Engineer: The target is a beta/gamma crystallin 'Greek key' domain-containing protein from Ophiocordyceps, possibly just one domain of it.

Target sequence: MHLTKLAVLSFACLAAAEPAEANTQGILFRGRNYQGQARTIFDKQKGQCINLRGSLHEHTASIIVDRPGRDECILFEFARLQMLTQPRSLTNCRGRSWSYRNNNPHIRATKVSSVVCFRH

The starting design, an 89-residue minibinder: MKVLLNEVTEEKVRKVLEQVKDEEVDEIVITVPGPFSEDDLSLFERLGLEVFKDKFFLVDIQHGYSSPGGPLIYNVTFMRISALLAEEQ

What does the site look like?

Analyst: It spans strands and loops. The target's Phe42 and Lys44 face the binder's second helix, Ala38 and Arg39 meet its third strand, and Arg53, Gln82 and Leu84 lie near its tail. All structures and binding effects here are computed predictions, not measurements.

Engineer: Binder Ile61, in the third strand, only grazes the target's Ala38, Arg39 and Thr40. What happens to binding with Ile61 to Val?

Analyst: Predicted binding falls sharply, and no reliable pose emerges. Such light contacts don't explain that, though the missing methyl group may help support the strand.

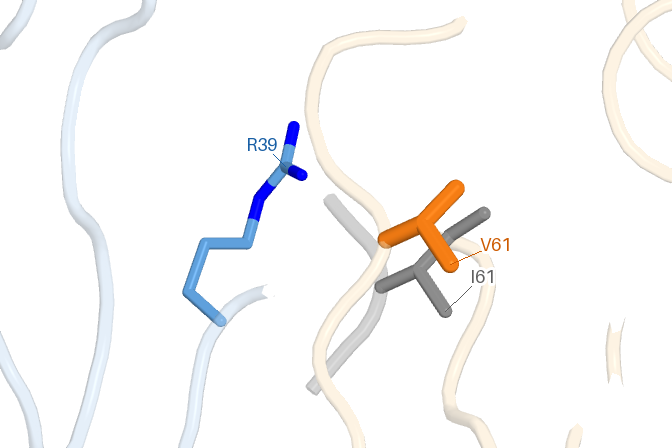
Ile61 to Val near target Arg39, with the old side chain gray, the new one orange and target residues blue, as in all close-ups. In every panel, a dashed line is a polar contact in that particular model; the text goes by what most predictions agree on, which may be fewer bonds.

Engineer: Take Ser37 to Gln, Ser42 to Gln and Ile61 to Arg. Ser37 brushes target Phe42, and Ser42 hydrogen-bonds to target Lys44. Is the binder less sticky?

Analyst: Yes, much less in the prediction, with no dependable placement. An arginine near target Arg39 could be repelled, but any of these mutations might be responsible.

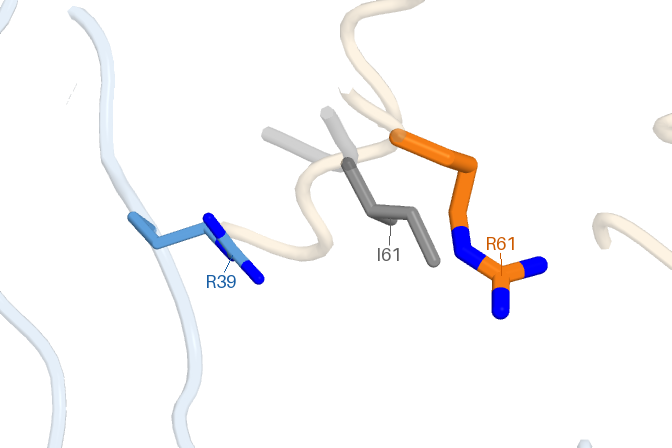
Ile61 to Arg beside target Arg39.

Engineer: Glu38, in the second helix, rests against the target's Asn23, Phe42 and Lys44 and hydrogen-bonds to the Lys44 backbone. Is Glu38 to Ala a stronger binder?

Analyst: No, it is predicted to be far weaker, and its position becomes uncertain. Alanine has neither the reach nor the carboxylate, so it probably gives up both packing and hydrogen bonding.

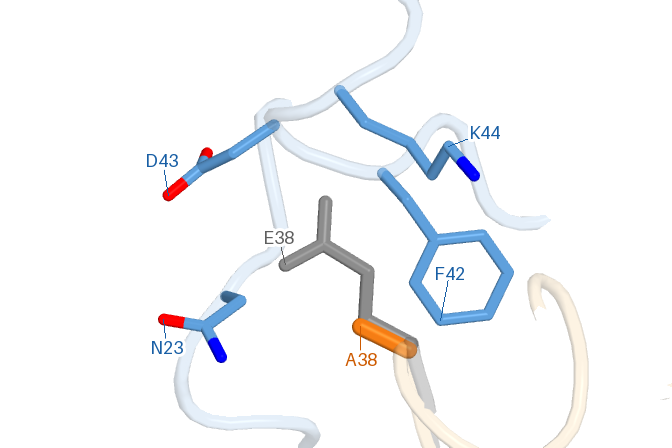
Glu38 to Ala, laid onto the earlier pose, with target Asn23, Phe42, Asp43 and Lys44.

Engineer: What happens with Leu49 to Lys, Phe57 to Tyr and Leu84 to Tyr? Leu49 has no consistent target contact, Phe57 skims the target's Leu84, and the binder's own Leu84 skims target Arg53 and Met83.

Analyst: Predicted binding increases, making this the current lead. Tyr84, in the third helix, lies against target Gln82 and hydrogen-bonds to it through its own backbone. Tyr57 only brushes target Met83 and Leu84, and Lys49 still makes no lasting contact. The larger ring at 84 is a plausible contributor, but this step can't separate the mutations.

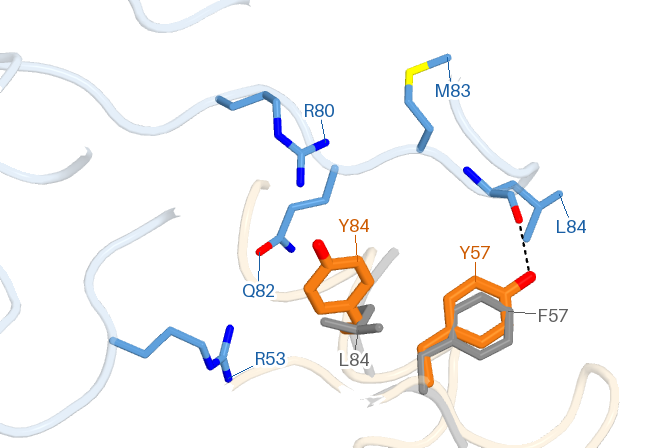
Leu84 to Tyr and Phe57 to Tyr, with target Arg53, Arg80, Gln82, Met83 and Leu84.

Engineer: On that lead, consider Ser37 to Gln, Glu38 to Val and Tyr57 to Asn. Ser37 and Tyr57 touch lightly, while Glu38 still holds the target's Lys44 backbone. Is it less sticky?

Analyst: Yes, far less by prediction, and the complex is unresolved. Valine, like alanine, can't supply the side-chain hydrogen bond at 38, though the other mutations may also hurt.

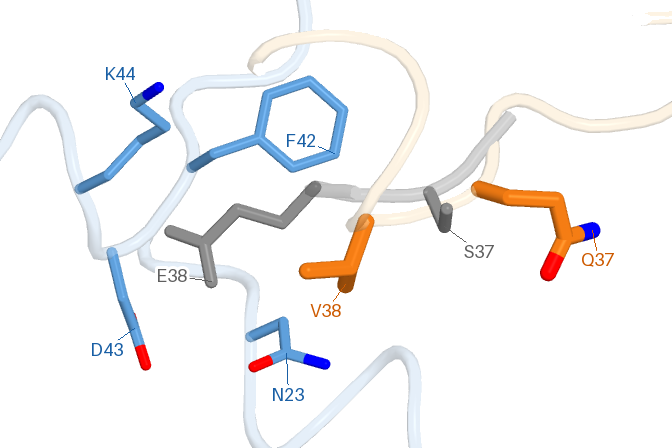
Glu38 to Val and Ser37 to Gln, laid onto the earlier pose, with target Asn23, Phe42, Asp43 and Lys44.

Engineer: Gly64, in the third strand, makes only glancing contact with target Gln37. Is Gly64 to Asn stronger than the current lead?

Analyst: Yes, much stronger in the model, and it becomes the current lead. Asn64 settles against target Gly36 and Gln37 and hydrogen-bonds to the latter. An amide likely suits this polar loop, where glycine has no side chain to offer.

Elsewhere, binder Gln62 trades its hydrogen bond with target Ser55 for one with Gln37, Glu38 reaches the target's Asp43 backbone, and Tyr57 packs against target Leu84. Binder His63 loses a hydrogen bond to target Thr40, and Glu88 leaves target Gln82.

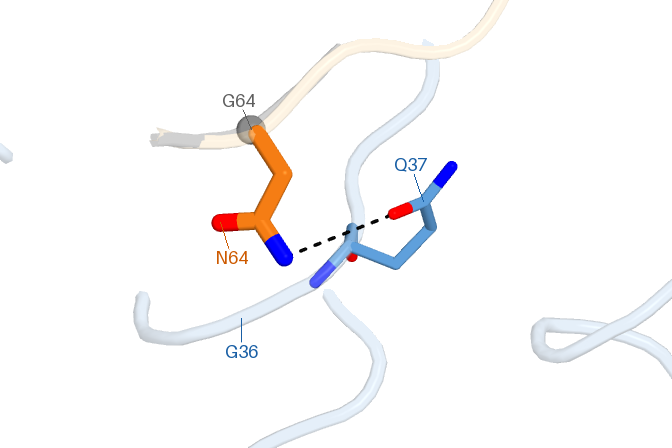
Gly64 to Asn, with the old binder laid onto the new pose, beside target Gly36 and Gln37.

Engineer: What do Glu38 to Ile, Gln62 to Ala and Glu87 to Leu do together? Glu38 and Gln62 both hydrogen-bond to target backbone, Gln62 also to target Gln37, and Glu87 pairs with target Arg53 and Gln82.

Analyst: Predicted binding drops steeply, leaving no credible pose. Polar side chains become hydrocarbon across the interface, probably leaving their partners unsatisfied, but the individual costs are unknown.

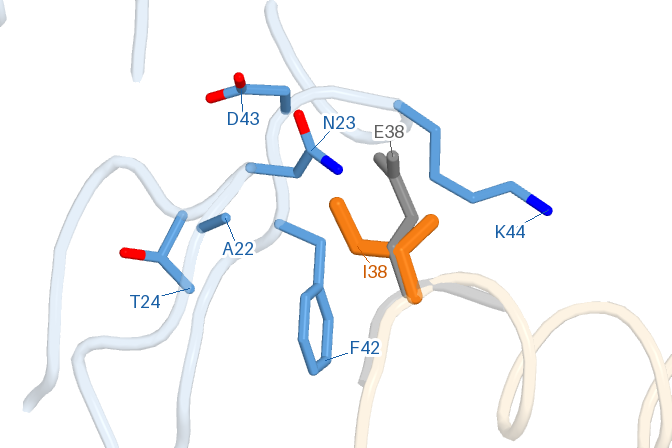
Glu38 to Ile, laid onto the earlier pose, with target Ala22, Asn23, Thr24, Phe42, Asp43 and Lys44.

Engineer: Consider Glu45 to Phe, Val59 to Ile and Tyr84 to Phe. Glu45 forms a salt bridge with target Lys44, and Val59 leans on target Arg53. Tyr84 now covers target Gln82, Met83 and Leu84 and also hydrogen-bonds to the Met83 backbone. Less sticky?

Analyst: Yes, the predicted loss is large, with no settled binding mode. The charge at 45 and the hydroxyl at 84 both disappear, and either could matter, as could extra bulk at 59.

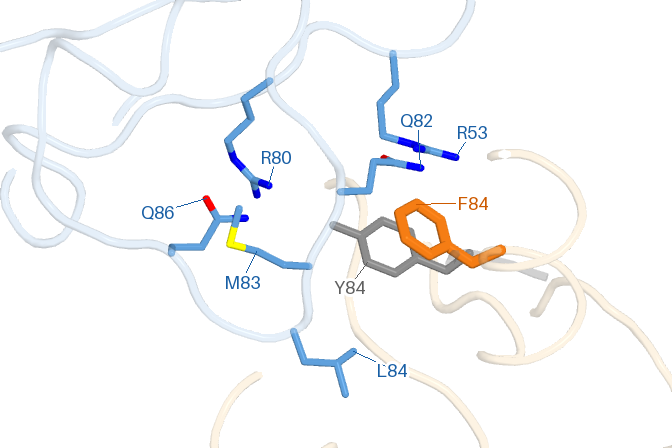
Tyr84 to Phe, laid onto the earlier pose, with target Arg53, Arg80, Gln82, Met83, Leu84 and Gln86.

Engineer: Glu87, in the tail, makes a salt bridge with target Arg53 and a hydrogen bond with target Gln82. Is Glu87 to Asp stronger than the current lead?

Analyst: No, it is predicted to be weaker. Asp87 keeps the salt bridge but loses Gln82, while binder Tyr84 loses its backbone hydrogen bond to Gln82 and its packing against target Leu84. Glutamate's extra length seems to let it serve both partners.

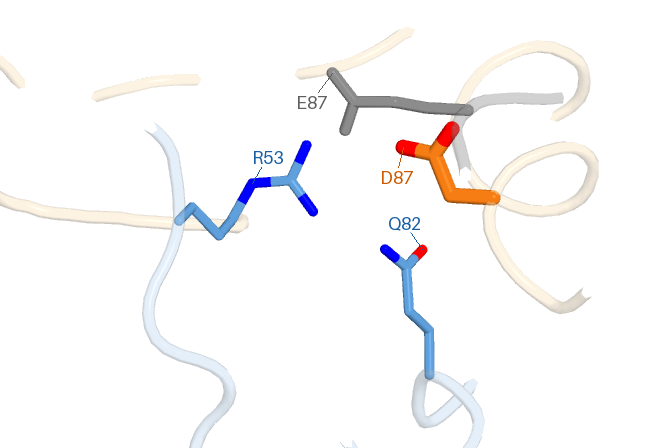
Glu87 to Asp, with target Arg53 and Gln82.

Engineer: Met79, in the fourth strand, just brushes target Arg53. What happens with Met79 to Gly?

Analyst: Computed binding decreases greatly and the binder shifts. Gly79 has no stable target contact, Tyr57 comes off target Leu84, and Tyr84 loses its packing and backbone hydrogen bond with target Gln82. Methionine may brace the binder's fold, whereas glycine tends to destabilize strands.

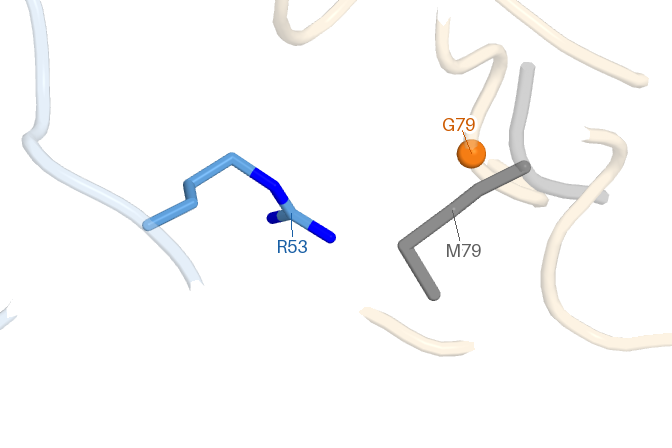
Met79 to Gly near target Arg53.

Engineer: Take Leu41 to Val, Asp60 to Gln and Tyr84 to His. Leu41 sits against target Phe42 and Lys44, Asp60 pairs with target Arg39 and touches Arg53, and Tyr84 lies along target Gln82 to Leu84. Does stickiness decline?

Analyst: Yes, heavily in the prediction, and the binder can't be placed reliably. Shorter hydrophobic reach, a lost salt bridge and a smaller ring are all possible causes.

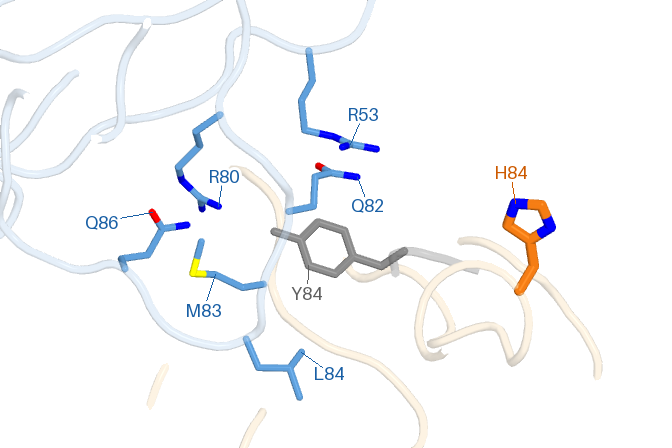
Tyr84 to His, laid onto the earlier pose, with target Arg53, Arg80, Gln82, Met83, Leu84 and Gln86.

Engineer: Is Tyr84 to Ala alone, removing the ring from that same target loop, stronger than the current lead?

Analyst: No, modeled binding is weaker. Ala84 keeps no regular contact, the binder moves, and Glu87 loses its hydrogen bond to target Gln82. This isolates a contribution from tyrosine, which apparently steadies its neighbors too.

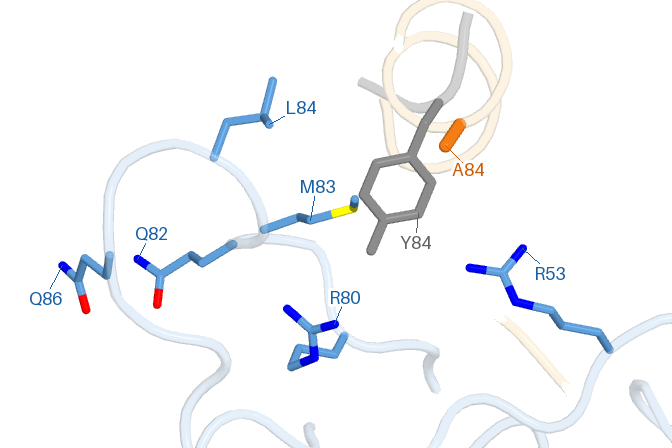
Tyr84 to Ala, with target Arg53, Arg80, Gln82, Met83, Leu84 and Gln86.

Engineer: What about Glu45 to Asn, Tyr57 to Phe and Gln89 to Leu? Glu45 pairs with target Lys44, Tyr57 packs against target Leu84 and hydrogen-bonds to its backbone, and Gln89 rests on target Ala79 and Gln82.

Analyst: Predicted binding decreases sharply, with no trustworthy pose. Losing the charge at 45 or the hydroxyl at 57 could explain it, although the mutation at 89 can't be excluded.

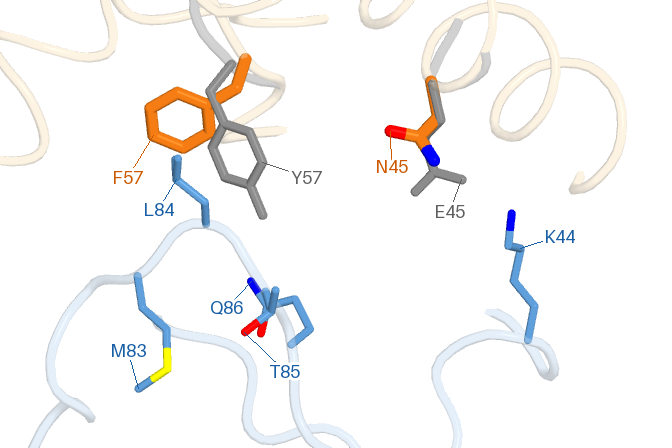
Tyr57 to Phe and Glu45 to Asn, laid onto the earlier pose, with target Lys44, Met83, Leu84, Thr85 and Gln86.

Engineer: Ser37, in a loop, grazes target Phe42. Does Ser37 to Tyr make the binder less sticky?

Analyst: No, it is predicted to be about equally sticky, so the current lead stays. Tyr37 also only grazes Phe42, suggesting that the nearby rings don't pack usefully.

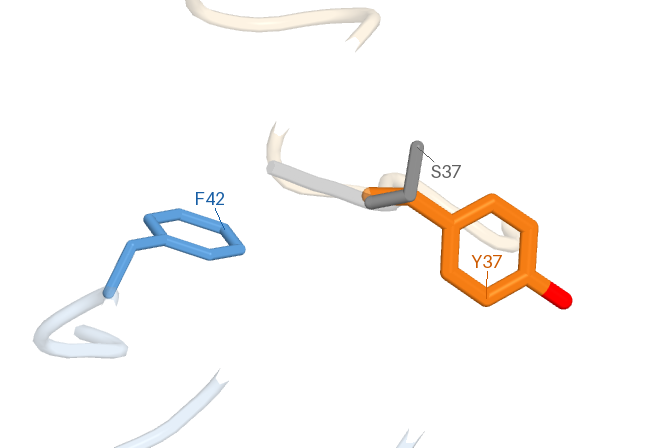
Ser37 to Tyr beside target Phe42.

Engineer: Consider Ile61 to Val, Asn64 to Asp and Tyr84 to Leu. Ile61 skims target Ala38 and Arg39, Asn64 hydrogen-bonds to target Gln37, and Tyr84 holds target Gln82 to Leu84. Is that stronger?

Analyst: No, far weaker by prediction, in a shifted pose. Val61 only brushes target Arg39 and Thr40, Asp64 target Gln37, and binder Leu84 target Arg53. Leu85 gains packing with target Met83, but Glu38, Gln62 and Glu87 each lose contacts. Val61 is already unfavorable alone in the starting design, so this doesn't establish aspartate's own cost.

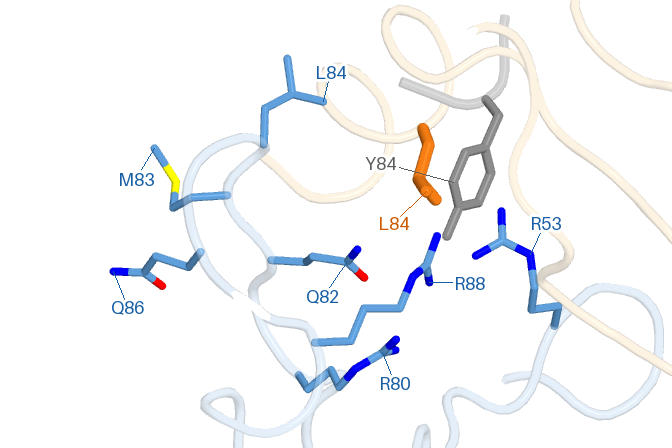
Tyr84 to Leu, with target Arg53, Arg80, Gln82, Met83, Leu84, Gln86 and Arg88.

Engineer: Ile81, in the third helix, packs against target Leu84. What happens with Ile81 to Leu?

Analyst: Predicted binding decreases. Leu81 leaves that partner and merely brushes target Thr85. Binder Asp60 gains a salt bridge to target Arg53 and Tyr84 a hydrogen bond to target Asn51. However, Tyr57 loses its packing on target Leu84, and both Tyr84 and Glu87 lose hydrogen bonds to target Gln82. Branching shape seems to matter even at equal size.

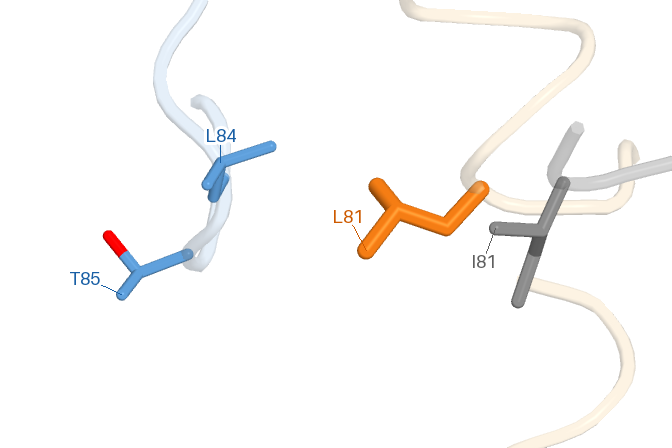
Ile81 to Leu, with target Leu84 and Thr85.

Engineer: Which design comes out best overall?

Analyst: The one carrying Leu49 to Lys, Phe57 to Tyr, Leu84 to Tyr and Gly64 to Asn. It is predicted to bind far better than the start, with a confidently modeled interface.

Final sequence: MKVLLNEVTEEKVRKVLEQVKDEEVDEIVITVPGPFSEDDLSLFERLGKEVFKDKFYLVDIQHNYSSPGGPLIYNVTFMRISAYLAEEQ

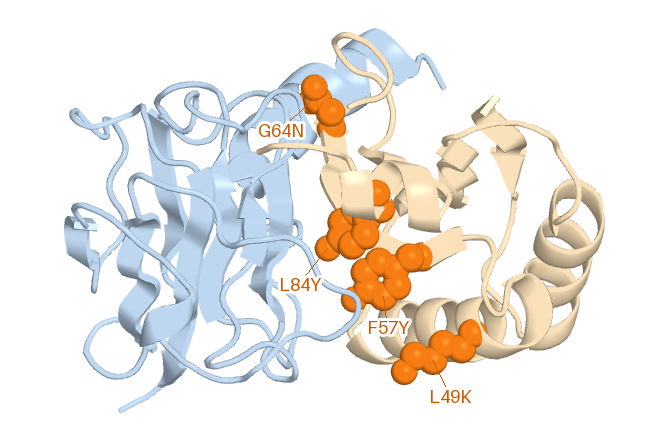
The final complex, with the target pale blue, the binder pale orange and side chains that differ from the start as orange spheres.

Engineer: What does this target want from a binder?

Analyst: The predictions favor glutamate at binder position 38 to reach the target's Asp43 and Lys44 backbone, asparagine at 64 for target Gln37, and glutamate at 87, long enough for both Arg53 and Gln82. Around the target's Gln82 to Leu84 loop, they favor tyrosine at 84 and isoleucine at 81.

The binder's acidic Glu45 and Asp60, hydrophobic Leu41 and Val59, and hydrogen-bonding Ser42, Tyr57 and Gln62 also carry the modeled interface, though none is mutated alone. His63 pairs backbone to backbone with target Ala38.

The predictions argue against stripping polar partners from this surface, shortening the side chains at 38, 84 or 87, or trimming Ile61 and Met79, which matter despite hardly touching the target.